Designing an antibody Fv against ATP synthase epsilon chain

The target is the ATP synthase epsilon chain from Candidatus Aminicenantes bacterium: MRRTDRIHLRVIAPGRFVLDEEVDEVLLPGLDGQIGILPGHRPLILGLGRGELFYRRGEKQNHLSLAGGYATISPREVIVFTDGTEEKKPAAAGD

We start from this Fv, with each chain numbered sequentially: VH: EVQLLESGGGLVQPGGSLRLSCAASGFTPGIYLESWVRQAPGKGLEWVSAIISGSDVTYYADSVKGRFTISRDNSKNTLYLQMNSLRAEDTAVYYCAKIHLFHPGDDFWGQGTLVTVSS VL: DIVMTQSPDSLAVSLGERATINCKSSQSLFSSAIQKSYLAWYQQKPGQPPKLLIYWASTRASGVPDRFSGSGSGTDFTLTISSLQAEDVAVYYCQQFKNHPWTFGQGTKVEIK

The predicted pose of the binder on its target:
């Protein structure tokens, strides 16, 4: 799998790094609606509401709750700065 | 080929329960909204409940909160709607829909299943 | 909840003529971050599930004929059928997908005059 086909996702809360992963796609809880980010997305600074961040790598999907914040988006990177998080367990592919 | 196949509709008395199923096949990996949308005879469409695929994140219309529960069985790739405390106004065709949250043009609907709540 | 209001409730149009359906949302559906509105249009024929025509207010779904076009932004939206065909007789719904619960307009029935 090629590095250029992925997003470097980081989630930062006060005083700690919550998540640092290479992922295929990220769904963000934008203030004006959910926004999906794929590799190569144009640069964007996005305000985030309270809601769920979803990310997927292959068949594995995860999510975590965000207490708002903002994200910086670039073609190969998404950095989320949030006031708080709670990571959810992924749904198993086979259950 | 992408398919959604609904089942579980029928006739039930007020206060009764039913469980609807929607079996999915042929979908590519992705983050989808899986939904139940209902339509009373001769009326418009009403969003009822949804779940984000691969998660426990759920949404409900106010009219069904506390009575309906959406869930999934990932091993069977099947969406469920448990409907309790049914009322006459719940009488409708219930559609399942699966909508790609990154590409809203990838939107798929089942054939619908009829639920009739009558004494 | 975002309330979606369509006008007219019904519309009779001669074959080959233009049909125009309006939709108004109780809140803005526009995102300044992505410069798009969270608005879709659906077509539904009797005994069939709804079929997506337009998403992002103006993007035609795959396989939808060019005679269907969507326009508008924010709170005011329009579906236009530039040359009505017999197979276009249906009920048309606008739908917002900005906030949960997602909501539909009440529908507009289009008939041949």
């Amino acid at each position: 799998m090629r590095r250029t086909d992925r997003i470097h996702l980081r989630v930062i809360a006060p005083g700690r790094f919550v998540l640092d992963e290479e992922v295929d796609e990220v769904l963000l809880p934008g203030l004006d609606g959910q926004i999906g980010i794929l590799p190569g997305h144009r640069p964007l600074i996005l305000g985030l509401g309270r809601g769920e961040l979803f990310y997927r790598r292959g068949e594995k999907q995860n999510h975590l709750s965000l207490a708002g914040g903002y994200a910086t988006i670039s073609p190969r990177e998404v950095i989320v700065f949030t006031d708080g998080t709670e990571e959810k367990k992924p749904a198993a592919a086979g259950d | 080929e992408v398919q959604l196949l609904e089942s579980g509709g029928g006739l039930v008395q007020p206060g009764g329960s039913l469980r609807l199923s929607c079996a999915a096949s042929g979908f590519t990996p992705g983050i989808y909204l899986e939904s139940w949308v209902r339509q009373a005879p001769g009326k418009g469409l009403e969003w009822v409940s949804a779940i984000i695929s691969g998660s426990d994140v759920t949404y409900y219309a106010d009219s069904v909160k506390g009575r309906f529960t959406i869930s999934r069985d990932n091993s069977k790739n099947t969406l469920y709607l448990q409907m309790n405390s049914l009322r006459a106004e719940d009488t409708a065709v219930y559609y399942c829909a699966k909508i790609h949250l990154f590409h809203p043009g990838d939107d798929f609907w089942g054939q619908g299943t009829l639920v009739t709540v009558s004494s | 909840d975002i309330v979606m209001t369509q006008s007219p409730d019904s519309l009779a149009v001669s074959l080959g003529e233009r049909a125009t359906i309006n939709c108004k949302s109780s809140q803005s559906l526009f995102s300044s971050a992505i410069q798009k509105s969270y608005l879709a249009w659906y077509q539904q024929k009797p005994g069939q599930p709804p079929k997506l025509l337009i998403y992002w207010a103006s993007t035609r779904a795959s396989g939808v004929p060019d005679r269907f076009s969507g326009s508008g932004s924010g709170t005011d939206f329009t579906l236009t059928i530039s040359s009505l065909q017999a197979e276009d007789v249906a009920v048309y719904y606008c739908q917002q997908f900005k906030n949960h619960p997602w909501t539909f307009g009440q529908g507009t029935k289009v008939e041949i005059k």

All the structures and effects here come from computation, and none was measured in an experiment.

Our first mutant, VH I52V + VL F30L, is predicted to bind better than the starting design. Valine keeps the isoleucine's contact with target F54, and leucine, like the phenylalanine before it, only grazes target D32. Meanwhile VH I31 trades target L27 for Y55. Smaller side chains may let the loops settle differently, but we cannot credit either replacement alone. This mutant becomes the parent, the design we build on and compare against.

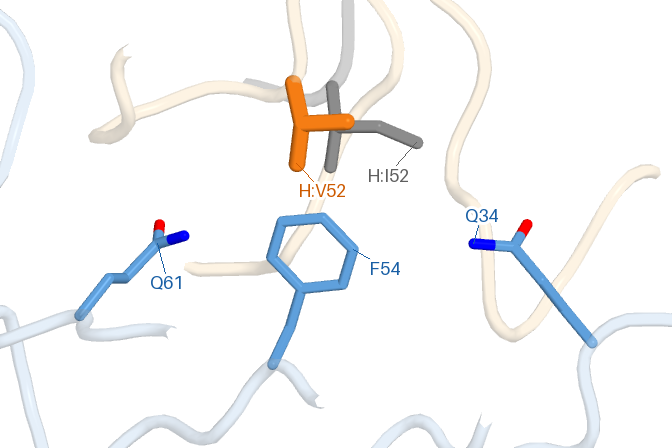
VH I52V near target Q34, F54 and Q61, with the old side chain gray, the new one orange and target residues blue. These views use one predicted model apiece and draw its polar contacts as dashes; the text follows the consensus of the predictions, so the two can differ.

VH I31K + VH V52I is predicted to bind far worse. In the parent, VH I31 nestles among target E25, F54, Y55 and R56. The mutant cannot be placed reliably, so we have no new contacts to read. Position 52 merely returns to its starting residue, which casts suspicion on the lysine, a positive charge brought near aromatic rings and an arginine.

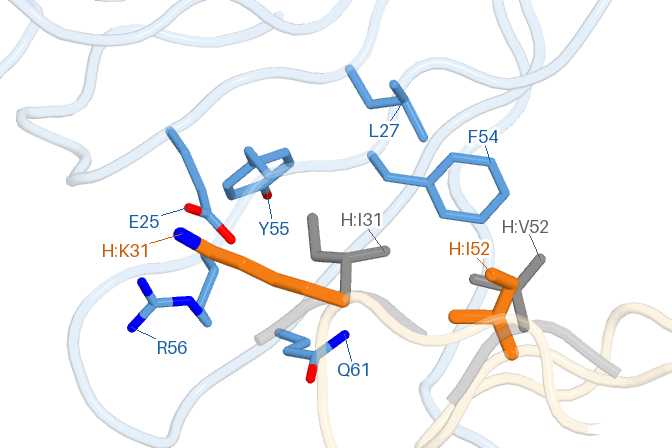
VH I31K + VH V52I laid onto the parent's pose, with target E25, F54, Y55 and R56.

With VH I51V + VH G54S, predicted binding is worse. Neither residue at 51 holds a target contact, and serine at 54, like glycine, only brushes target Q61. Next door, VH S53 exchanges its backbone hydrogen bond to target Q61 for a side-chain one, and VH S55 loses target H63, suggesting an unhelpful shift of the loop.

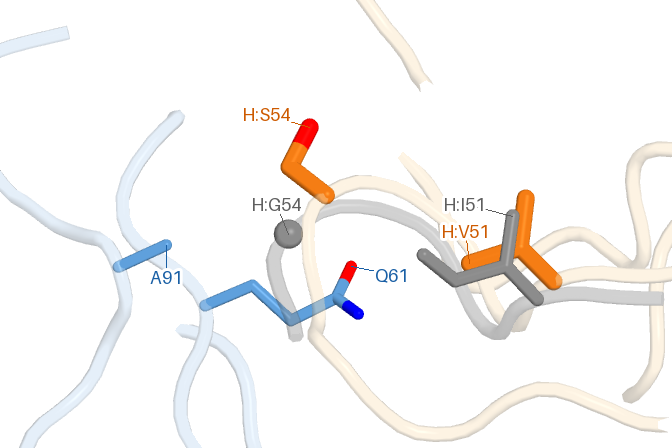
VH I51V + VH G54S, shown with target Q61 and A91.

Next, VL S37N + VL H100Y is predicted to bind better. Position 37 has no lasting contact before or after. The histidine had none either, but tyrosine lies against target Q34 and hydrogen-bonds to it. A longer ring tipped with a hydroxyl suits a glutamine amide, so this is the likelier source of the gain. Both replacements join the parent.

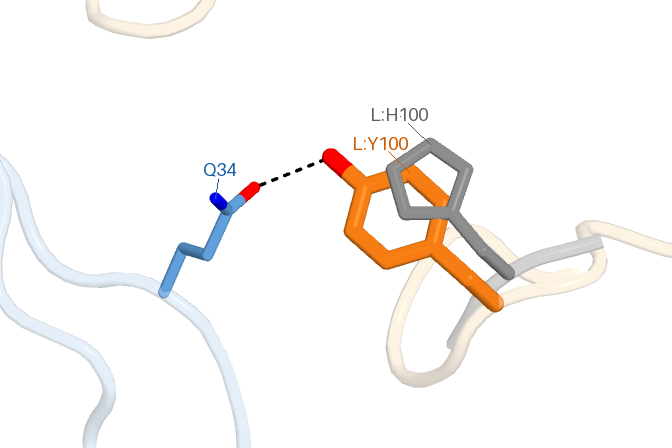
VL H100Y beside target Q34.

VL Y100Q changes that position alone, and is predicted to bind worse. Both the hydrogen bond and the packing with target Q34 disappear. Glutamine can form hydrogen bonds too, so the tyrosine's reach and rigid ring appear to matter.

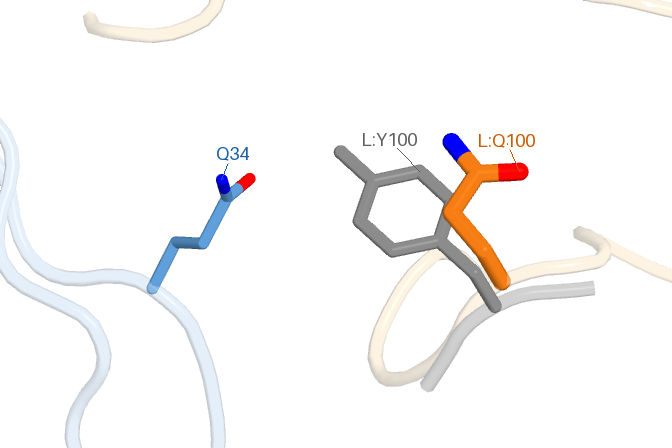
VL Y100Q, also with target Q34.

VL L30H leaves predicted binding about the same. Histidine skims target D32 just as leucine does, so this position seems too peripheral for the difference to count. The parent keeps its leucine.

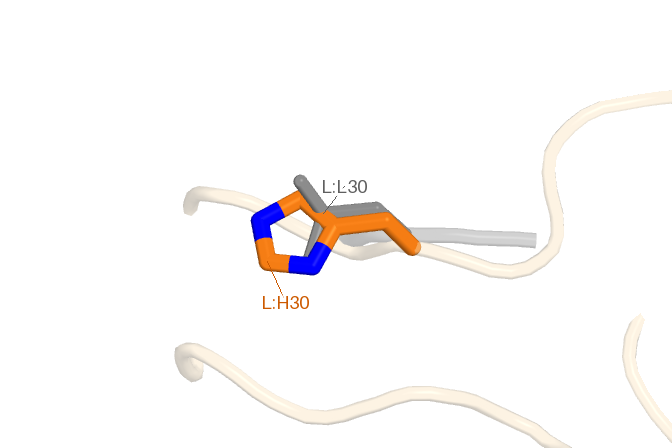
VL L30H, with no target residue near enough to draw.

For VL Y38H, the prediction is worse binding. The tyrosine rests on target G33 and Q34 and hydrogen-bonds to the backbone of both. Histidine keeps only the packing with G33 and the bond to Q34. The shorter ring probably cannot span this stretch of target backbone as fully.

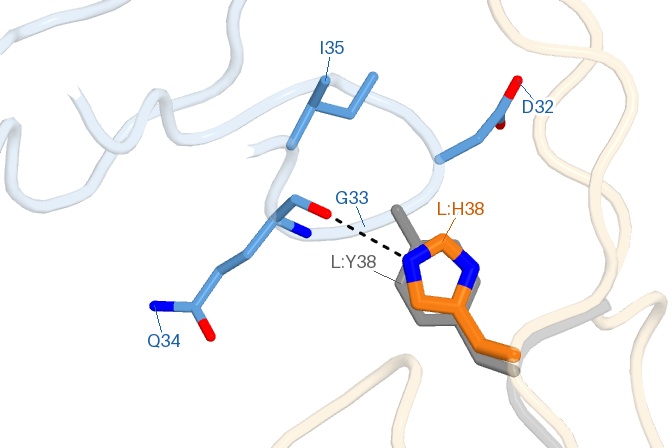
VL Y38H alongside target D32, G33, Q34 and I35.

VH V52L + VH G54V is expected to bind far worse. Leucine still meets target F54, and valine now presses against target Q61. Around that glutamine, VH I31 loses contact, VH G30 gains a backbone hydrogen bond, and VH S53 switches its bond from backbone to side chain. This rearrangement may be costly despite the added contacts, though we cannot separate the two replacements.

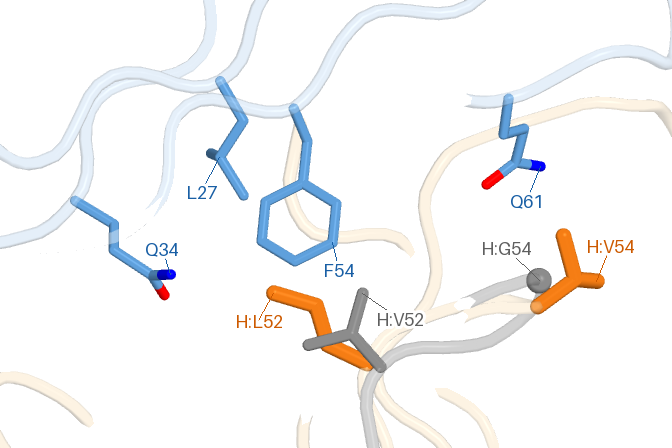
VH V52L + VH G54V among target L27, Q34, F54 and Q61.

Now take VH P29H + VL S32A, which is predicted to bind worse. The proline lightly touches target R56 and E59, and histidine retains only the touch on E59. VL position 32 stays at the fringe of target D32. These faint contacts do not explain the result.

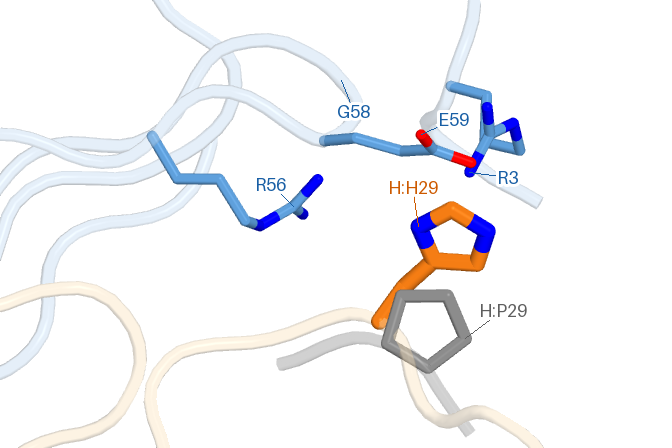
VH P29H near target R3, R56, G58 and E59.

The single replacement VL S31Y makes predicted binding far worse. Serine hardly reaches target D32 and I35, whereas tyrosine spreads over both, plus G33 and L46. But VL Y38 loses its packing and hydrogen bond with target G33. The bulky newcomer seems to gain its contacts by displacing a useful neighbor.

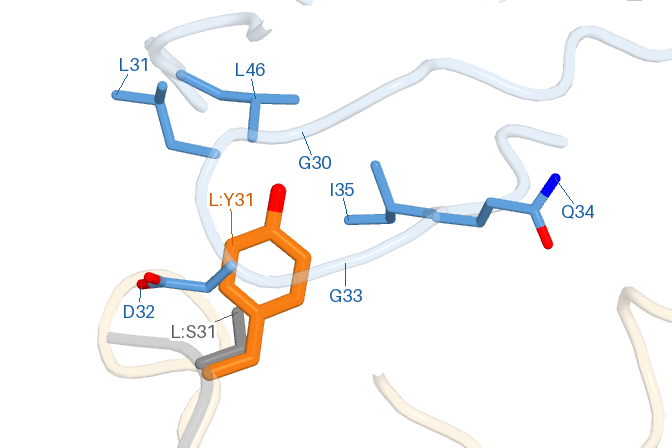
VL S31Y with target D32, G33, Q34, I35 and L46.

Turning to VH H100Y, we find it is predicted to bind better. Histidine had no stable partner, while tyrosine leans on target E25 and hydrogen-bonds to it, a natural pairing of hydroxyl and carboxylate. VH I31 also gains a backbone hydrogen bond to that glutamate. This replacement is carried into the parent.

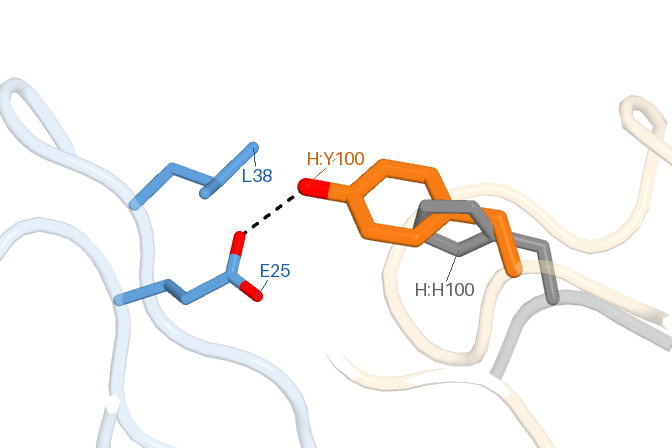
VH H100Y beside target E25 and L38.

At the same position, VH Y100E is predicted to bind far worse. The contacts with target E25 vanish, and the new glutamate finds no others. Putting one negative charge near another probably adds repulsion to that loss.

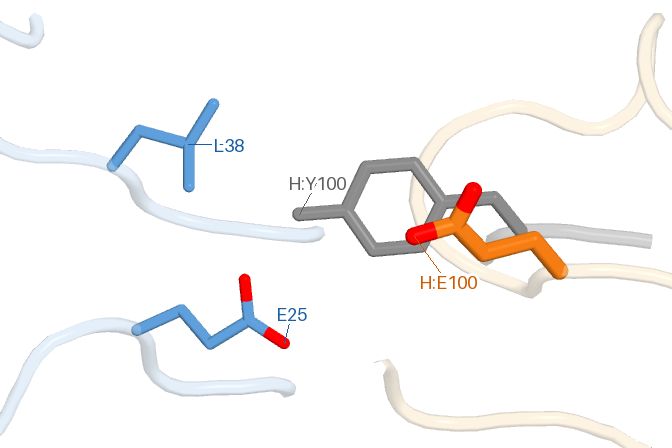
VH Y100E, shown with target E25 and L38.

For VH V57L + VL A33L, computed binding is far worse. VH V57 sits against target E52, F54 and H63, and leucine lets go of H63. In VL, leucine reaches target L44 and L46 but gives up the alanine's backbone hydrogen bond to target R42. Either loss could be responsible, and the new hydrophobic contacts apparently do not compensate.

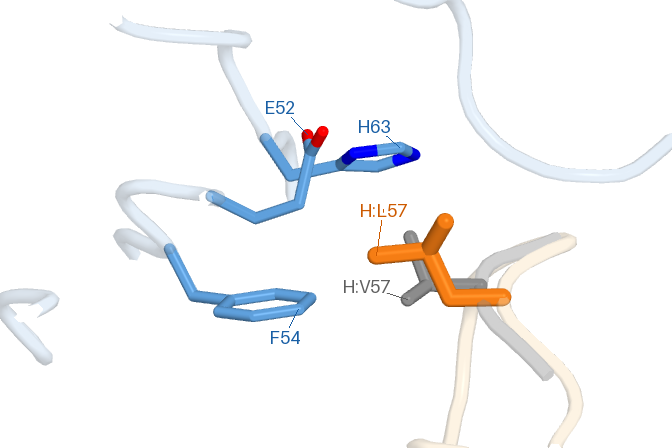
VH V57L with target E52, F54 and H63.

VH G54Y + VH V57I is predicted to bind about as well as the parent, which stays unchanged. Isoleucine, branched near the backbone like valine, preserves the contacts with target E52, F54 and H63. Tyrosine settles against target Q61, while VL Y38 loses part of its hold on target G33 and Q34. Gains and losses may cancel, but bulk at VH 54 can evidently be accommodated.

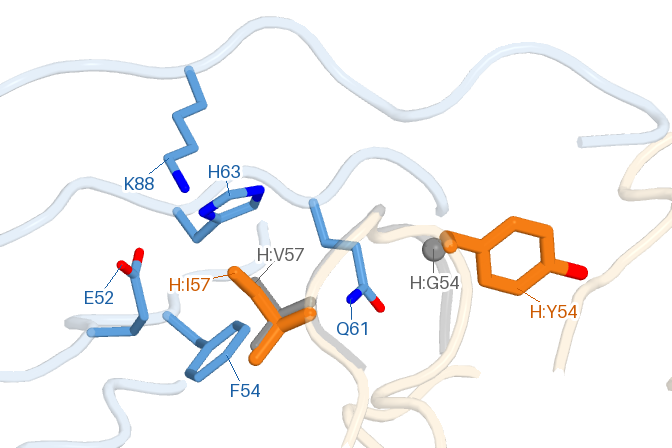
VH G54Y + VH V57I near target E52, F54, Q61, H63 and K88.

With VH Y100S, the Fv is predicted to bind worse. Serine has a hydroxyl but is presumably too short to reach target E25, and the contacts are lost. The penalty is milder than with glutamate, which fits the idea of charge repulsion there.

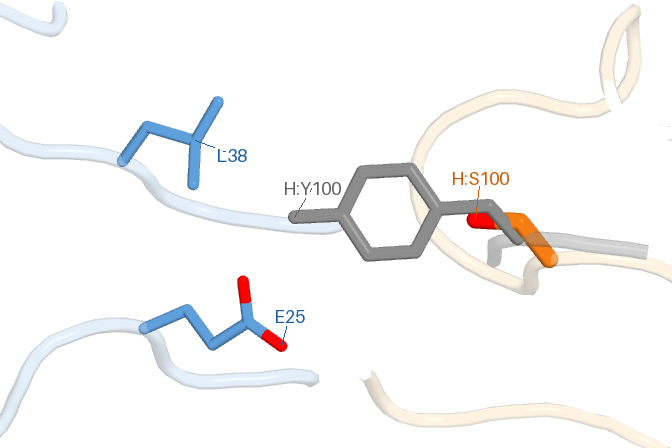
VH Y100S near target E25 and L38.

VH S53H + VH F102S brings no real change in predicted binding and is not kept. Histidine preserves the hydrogen bond to target Q61, which comes from the binder's backbone. The phenylalanine covered target E25 to L27 and G36 to L38, whereas serine touches G36 and L38 and hydrogen-bonds to E25. That bond, with new contacts from VH I31 to target L27 and Q61, may offset the missing ring.

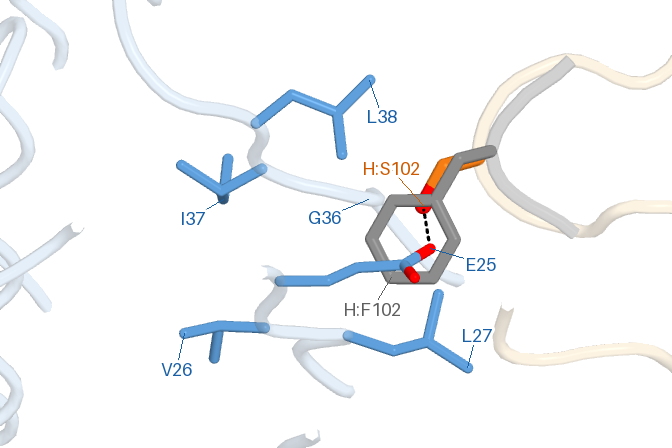
VH F102S over target E25, V26, L27, G36, I37 and L38.

VH V52Y + VL K98N is predicted to bind much like the parent, so neither replacement is adopted. Tyrosine keeps target F54, adds L27 and hydrogen-bonds to Q34, but VL Y100 stops resting against that glutamine. Asparagine swaps the lysine's packing against target D32 for a hydrogen bond to its backbone. These look like even trades.

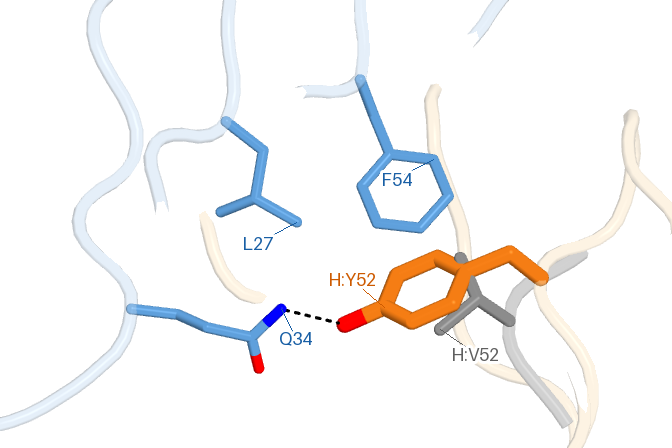
VH V52Y with target L27, Q34 and F54.

The best design overall therefore carries VH I52V + VH H100Y + VL F30L + VL S37N + VL H100Y. It is predicted to bind far better than the start, and its interface is modelled with confidence.

Here is its sequence: VH: EVQLLESGGGLVQPGGSLRLSCAASGFTPGIYLESWVRQAPGKGLEWVSAIVSGSDVTYYADSVKGRFTISRDNSKNTLYLQMNSLRAEDTAVYYCAKIYLFHPGDDFWGQGTLVTVSS VL: DIVMTQSPDSLAVSLGERATINCKSSQSLLSSAIQKNYLAWYQQKPGQPPKLLIYWASTRASGVPDRFSGSGSGTDFTLTISSLQAEDVAVYYCQQFKNYPWTFGQGTKVEIK

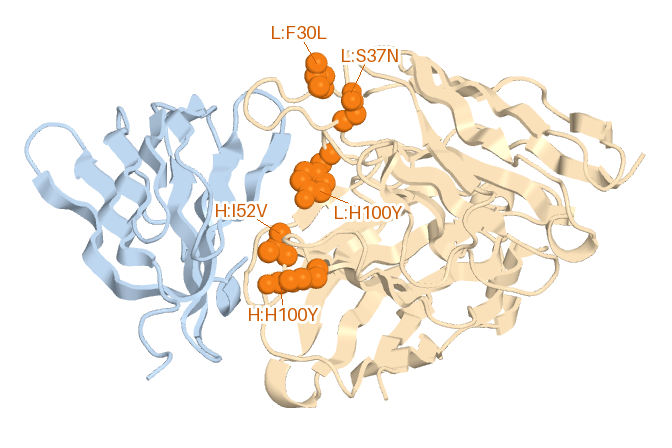
The whole complex, with the target pale blue, the binder pale orange and the side chains that differ from the start as orange spheres.

So what does this target want? The predictions favor tyrosines that both pack and hydrogen-bond: VH Y100 at target E25, VL Y100 at target Q34, and VL Y38 along the backbone of target G33 and Q34. Every alternative tried at these positions is predicted to bind worse.

Around target F54, they favor the hydrophobic group of VH I31, V52 and V57, with tyrosine at 52 and isoleucine at 57 tolerated in paired replacements. VH L101 and F102 cover the patch around target L27, although the ring may be dispensable when other contacts compensate. Hydrogen bonds from VH D56 to target H63, and from the backbones of VH S53 and VL A33 to target Q61 and R42, round out the interface.

The predictions argue against a negative charge at VH 100 and a bulky ring at VL 31. Less certainly, since these came in pairs, they disfavor lysine at VH 31 and leucine at VH 52, VH 57 or VL 33. Above all, they favor giving an idle position the reach to meet a polar partner while leaving existing hydrogen bonds intact.